The target was a sigma-70 family RNA polymerase sigma factor from Lactobacillus, possibly a single domain of it.

Target sequence: MEINQQAFLQAWENQKLVRGALKYAHVRQDYTNYEDFLQEGIITYAHMLTQNQTLPREELDRNSFRKIIWRTTDLLRKEQHLCERERELTDLQIVEDNHNWDNYLALEAELPYLSDIEQKLFLKHLIEREPIQQLSRQIGVSRGQLQRIKSQLLNRLQEVLER

Starting binder sequence: SRLRRIAEELKERGFTRAGELFELAARVDDPSITRAQVLAVINQMSSEDFIAFARKMPYARKPVTELLRRN

All structures and binding changes below were computational predictions, not observations.

The first variant replaced binder Asn43 with Lys and Leu68 with Gln in the starting design, which served as the initial reference. Asn43, in helix 3, had packed against target Gln5 and made a backbone hydrogen bond to it; Leu68, in helix 4, had rested on target Leu9. The pair was predicted to be unfavorable for binding. No reliable bound arrangement emerged. Gln may have suited Leu9 poorly, but the two effects could not be separated.

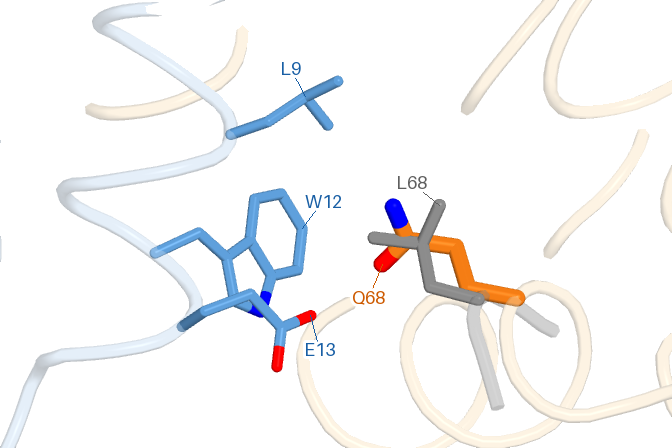
Leu68 to Gln near target Leu9, Trp12 and Glu13, with the old side chain gray, the new one orange and target residues blue. The close-ups each come from a single predicted structure, whose polar contacts are dashed; the text follows the consensus of the predictions, so the two can differ.

Binder Asn43, the neighbor of target Gln5, was next changed to Leu alone. Following this replacement, the modelled complex was less stable. Its geometry was uncertain. Since a backbone hydrogen bond need not depend on the side chain, the small, polar Asn may simply have fitted better here.

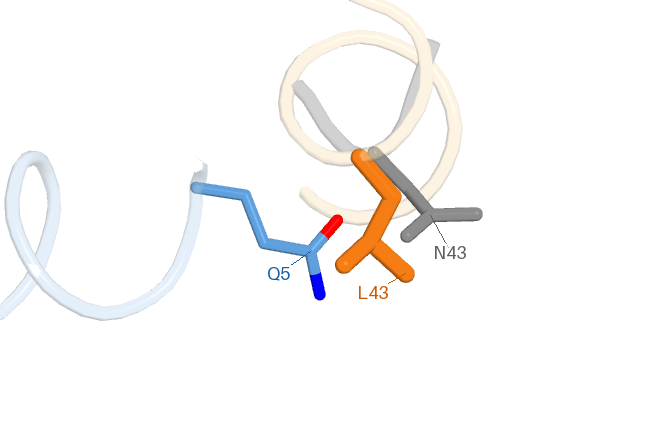
Asn43 to Leu beside target Gln5, with the variant laid onto the earlier pose.

Phe50 to Tyr and Ile51 to Val altered adjacent helix 4 residues. Phe50 had packed against target Ile3, Asn4, Gln5 and Phe8, and Ile51 against target Ile43. The predicted effect on binding was unfavorable. The binder could not be placed with confidence; an added hydroxyl in a snug site or a shorter reach toward Ile43 might have been responsible.

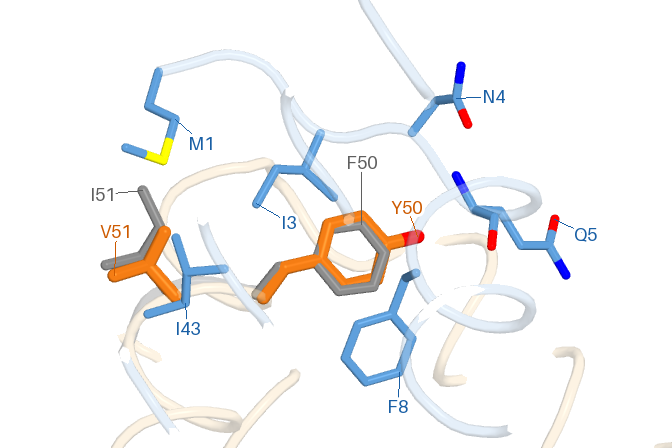
Phe50 to Tyr and Ile51 to Val near target Ile3, Gln5, Phe8 and Ile43.

Lys56 to Phe, at a helix 4 position without steady target contact, was combined with Leu68 to Val, opposite target Leu9. Together they weakened predicted binding. Without a dependable model of the complex, the cause stayed open.

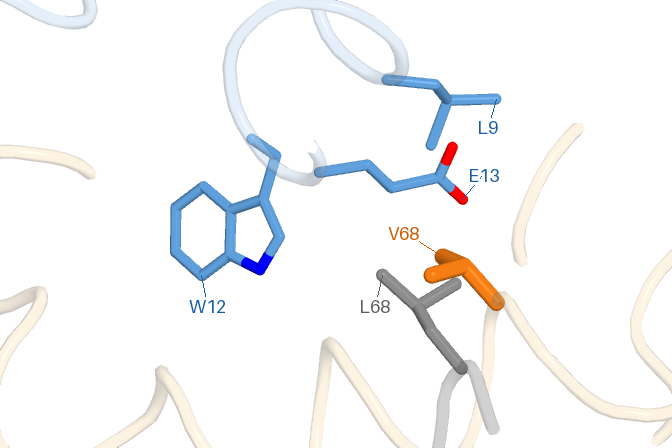
Leu68 to Val near target Leu9, Trp12 and Glu13.

Leu68 to Val was then paired with Pro58 to His, where the helix 4 proline had lain against target Glu35. Relative to the reference, this was likely neutral for binding. His58 kept the Glu35 contact and hydrogen-bonded to target Gln39, while Val68 only grazed Leu9. A small gain may have offset a small loss, and the starting design remained the reference.

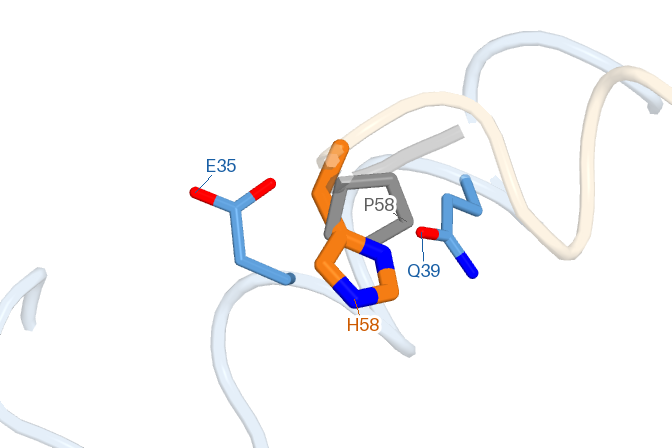
Pro58 to His beside target Glu35 and Gln39.

Lys56 to Tyr came with Met57 to Val. Lys56 had no lasting partner, whereas Met57 had spanned target Trp12, Leu38, Gln39 and Ile42. The combination was computed to be unfavorable for binding. No trustworthy placement resulted. Short, branched Val probably lacked methionine's reach, although Tyr56 could also have contributed.

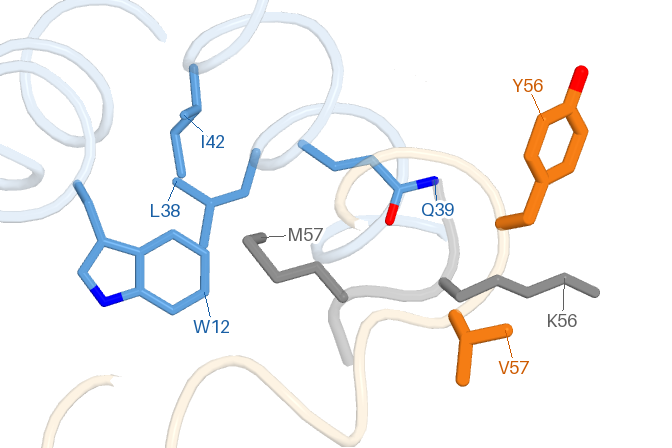
Met57 to Val and Lys56 to Tyr, laid onto the earlier pose, near target Trp12, Leu38, Gln39 and Ile42.

Phe50 to His and Arg55 to Phe followed. Phe50 had covered the target's Ile3 to Phe8 patch, and Arg55, also in helix 4, had formed a salt bridge with target Glu40 and a backbone hydrogen bond to Gln39. With these replacements, the predicted complex was less stable. The binding mode was unresolved. His brought polarity to a partly hydrophobic site and Phe could not form the salt bridge, either of which could have mattered.

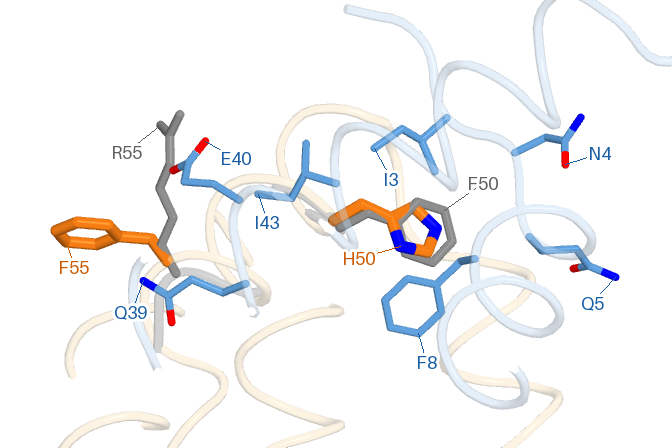
Arg55 to Phe and Phe50 to His, laid onto the earlier pose, near target Ile3, Phe8, Gln39 and Glu40.

Phe50 to Leu was tested alone, at the same site against target Ile3, Asn4, Gln5 and Phe8. For binding the target, the prediction was favorable. Leu50 kept all these partners, and binder Met45, in a loop, gained a backbone hydrogen bond to Gln5, though binder Ile42 lost contact with Phe8. The smaller, still hydrophobic side chain may have let the surfaces settle together. This variant became the reference.

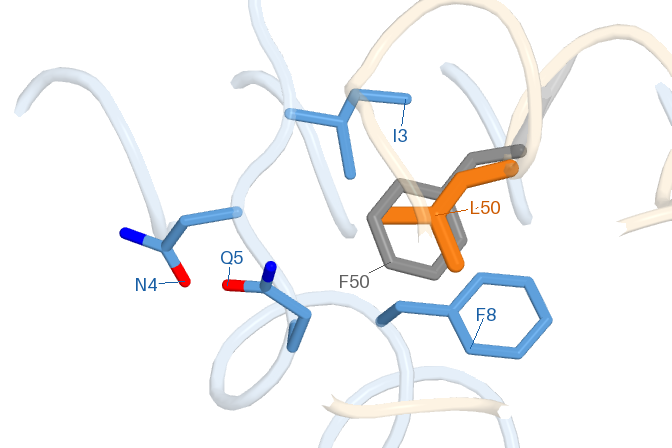
Phe50 to Leu among target Ile3, Asn4, Gln5 and Phe8.

Arg55 to Leu was combined with Arg61 to His. Arg55 had paired with target Glu40 and packed on Ile43. Arg61, farther along helix 4, had packed on target Trp12 and paired with Glu35, while lying near the like-charged Arg19. The replacements greatly weakened predicted binding. No convincing complex formed in the model, plausibly because both salt bridges were given up at once.

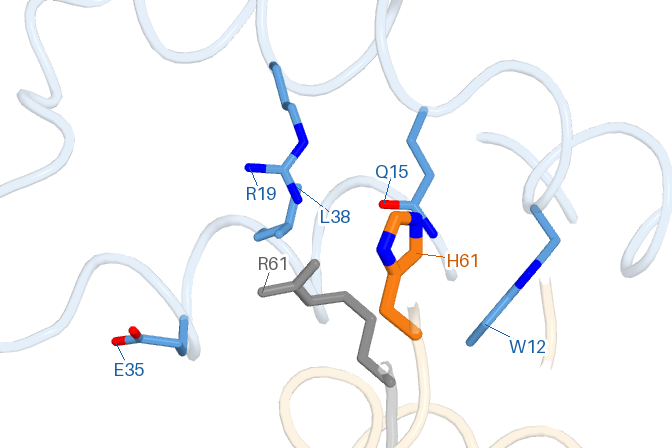
Arg61 to His near target Trp12, Arg19 and Glu35.

Ile42 to Val shortened a binder helix 3 side chain that had touched target Leu9. Compared with the reference, it was likely neutral for binding. Val42 contacted both Leu9 and Gln5, suggesting that a slightly smaller hydrophobic residue sufficed. The replacement was not kept.

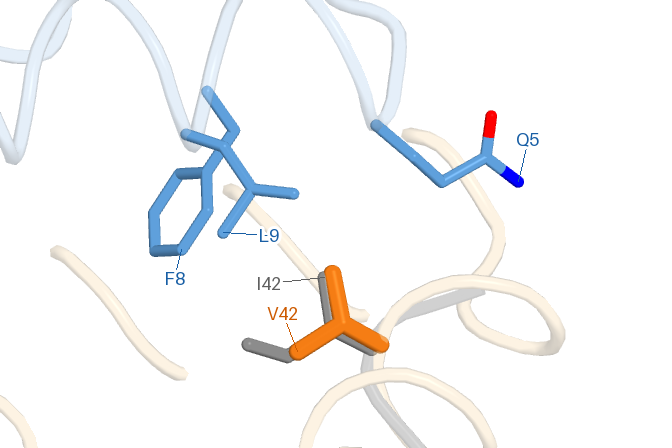
Ile42 to Val near target Gln5, Phe8 and Leu9.

Arg55 to Leu was then made by itself, opposite target Glu40 and Ile43. It was predicted to be unfavorable for binding. The binder's position was again uncertain. Hydrophobic bulk apparently could not substitute for the charge pairing with Glu40. The setback was smaller than with His61 included, which suggested that losing Arg61 to His had added to the cost.

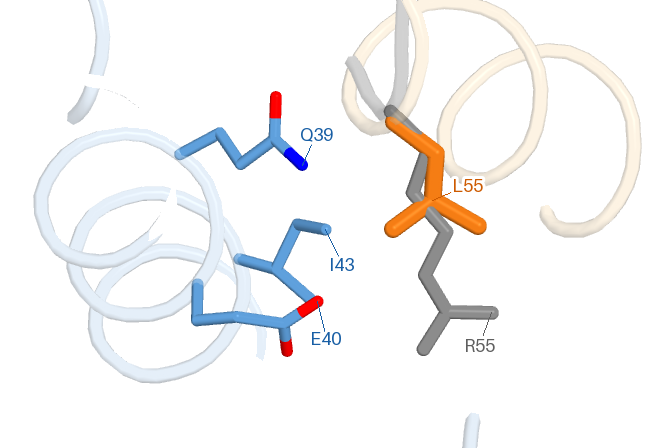
Arg55 to Leu, laid onto the earlier pose, near target Gln39, Glu40 and Ile43.

Pro58 to Arg came with Arg61 to Lys. Both old residues had contacted target Glu35, and Arg61 had also lain against Trp12 and near Arg19. Following these replacements, the modelled complex was much more stable. Arg58 retained the Glu35 contact, formed a salt bridge with target Asp36, and hydrogen-bonded to Gln39 through both side chain and backbone. Lys61 remained near Arg19 but lacked the Trp12 and Glu35 contacts. Binder Ile51 picked up target Ile43, while Met57 exchanged Leu38 for Gln15 and gained a backbone hydrogen bond to Gln39.

A positive charge facing this acidic stretch, perhaps helped by removing a proline from the helix, was a plausible explanation, though neither replacement was isolated. Both entered the reference.

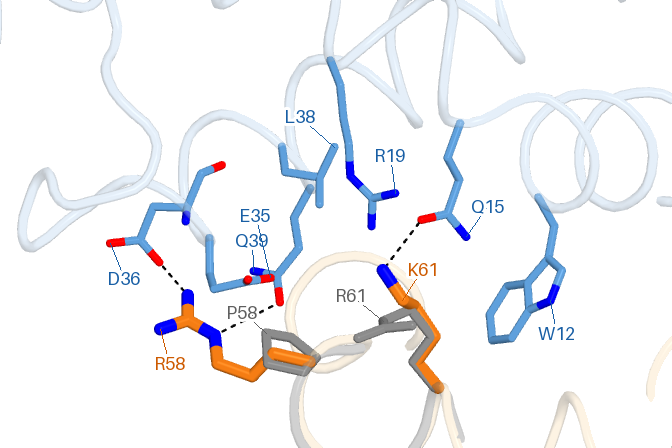
Arg61 to Lys and Pro58 to Arg, with the old binder laid onto the new pose, near target Arg19, Glu35, Asp36 and Gln39.

Lys62 to Arg changed a helix 4 residue with no consistent target partner. The computed effect on binding was essentially nil. Arg62 found no steady partner either and preserved the charge, which likely explained the result. Lys62 was retained.

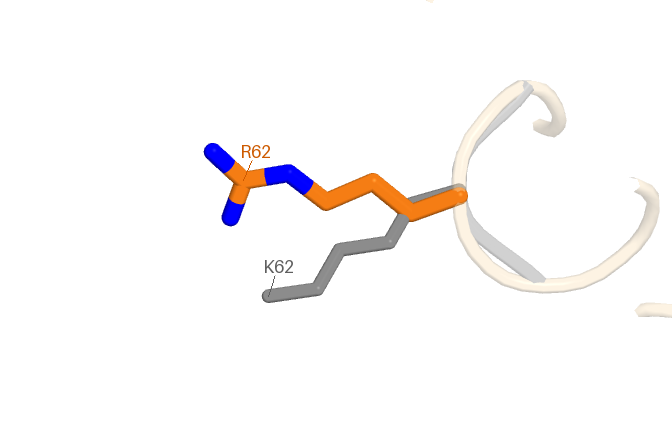
Lys62 to Arg, with the old binder laid onto the new pose and no target residue close enough to draw.

Binder Ile42 to Leu was paired with Ile51 to Glu. Ile42 had packed on target Leu9, and Ile51 on target Ile3 and Ile43. The pair sharply weakened predicted binding. Leu42 kept Leu9 and added Gln5, but Glu51 traded its hydrophobic contacts for a hydrogen bond to target His47. Binder Met57 also lost Gln15 and its hydrogen bond to Gln39. Placing a charge where Ile had bridged nonpolar side chains seemed the likelier cause.

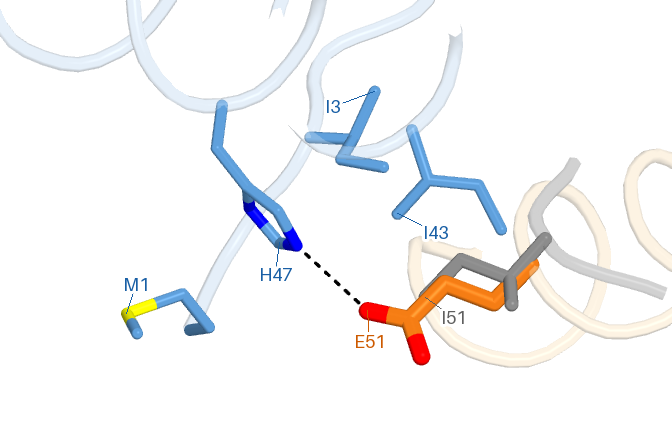
Ile51 to Glu near target Ile3, Ile43 and His47.

Arg55 to Ser came with Met57 to Tyr. Arg55 had engaged target Gln39, Glu40 and Ile43, and Met57 had contacted target Trp12, Gln15, Gln39 and Ile42. Relative to the reference, this was likely very detrimental to binding. The model gave no firm placement. Ser could not supply the salt bridge, and a rigid ring may have fitted poorly where flexible Met had lain.

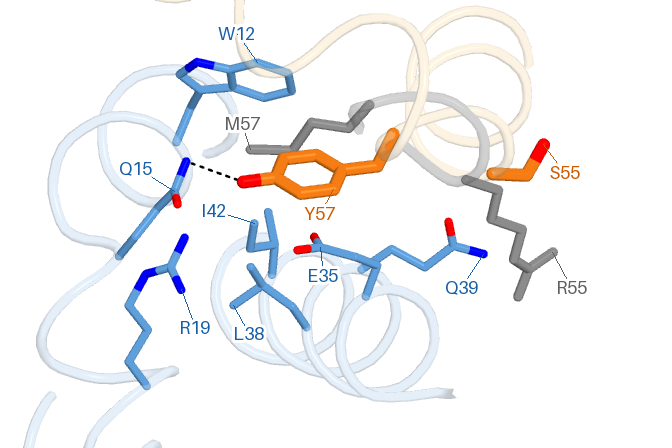
Met57 to Tyr and Arg55 to Ser near target Trp12, Gln15, Gln39 and Ile42.

Met57 to Thr, at that same site, was combined with Lys61 to Ser, where Lys had sat near target Arg19. The variant was predicted to be strongly unfavorable for binding. Thr57 kept only Trp12. Ser61 also touched Trp12, and binder Leu68 regained target Leu9. Relief of the like-charge approach evidently did not compensate, probably because Thr no longer reached Gln39 and Ile42, although Ser61 may have shared the blame.

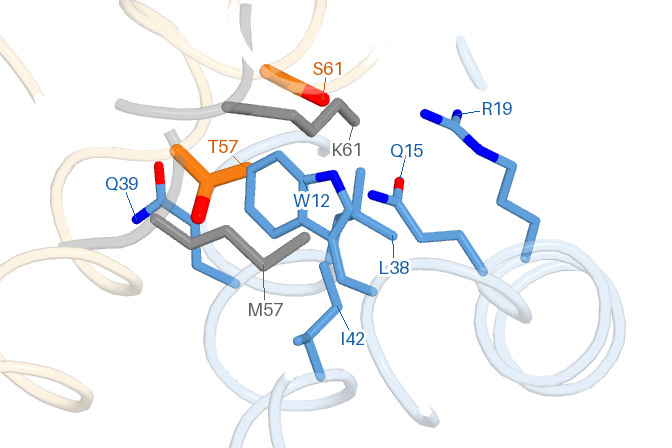
Met57 to Thr and Lys61 to Ser near target Trp12, Arg19, Gln39 and Ile42.

Ala54 to Ile and Ala60 to Thr enlarged two helix 4 residues. Ala54 had packed on target Ile43, and Ala60 had only brushed Trp12. Following these replacements, the predicted complex was more stable. Ile54 reached target Phe8, Gln39, Ile42 and Ile43, while Thr60 stayed marginal. Binder Ile42 regained Phe8 and Leu68 regained Leu9, though Ser47 lost a hydrogen bond to the backbone of target Met1, and Met57 lost Gln15 and its Gln39 hydrogen bond. Filling hydrophobic space at position 54 was the likelier reason, but it was not tested alone. Both replacements were kept.

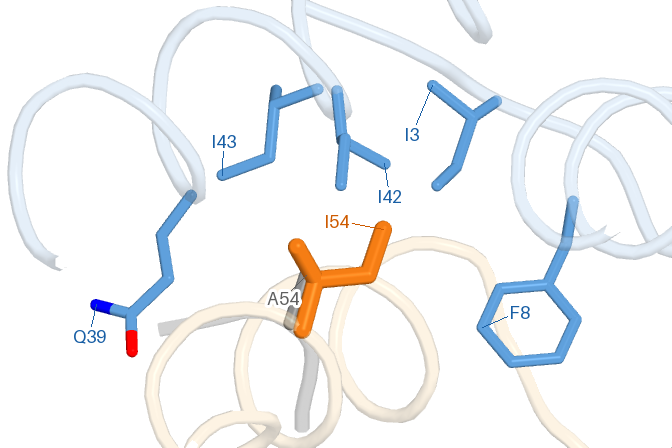
Ala54 to Ile among target Ile3, Phe8, Gln39, Ile42 and Ile43.

This variant was the best overall, with a confidently modelled interface and far better predicted binding than the start. It carried Phe50 to Leu, Ala54 to Ile, Pro58 to Arg, Ala60 to Thr and Arg61 to Lys.

Final binder sequence: SRLRRIAEELKERGFTRAGELFELAARVDDPSITRAQVLAVINQMSSEDLIAFIRKMRYTKKPVTELLRRN

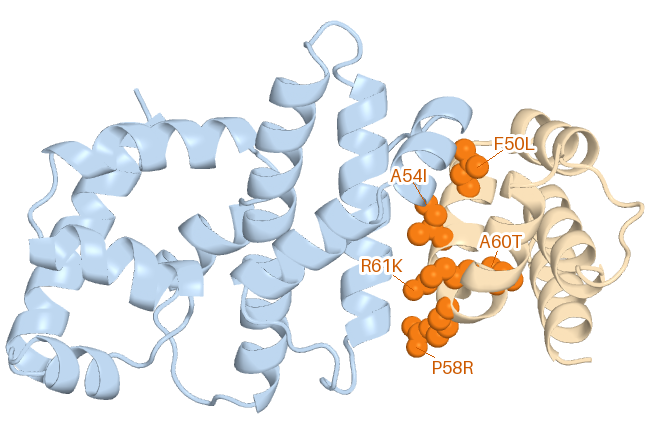
The final complex, with the target pale blue, the binder pale orange and side chains that differ from the start as orange spheres.

The predictions favored a hydrophobic helix 4 face against target Ile3, Phe8, Trp12, Ile42 and Ile43: Leu rather than Phe at binder position 50, Ile at 51 and 54, the unchanged Phe53, and long, flexible Met at 57. Binder Leu39, Ile42 and Leu68 covered target Leu9, with Val tolerated at 42, and Asn was preferred to Leu at 43 beside target Gln5. Positive side chains suited the acidic edge, where the final model paired binder Arg55 with Glu40, Arg58 with Asp36 and Lys61 with Glu35. The predictions argued against removing the charge at 55 and, on evidence from paired replacements only, against Tyr or His at 50, Glu at 51, short or aromatic residues at 57, and His or Ser at 61.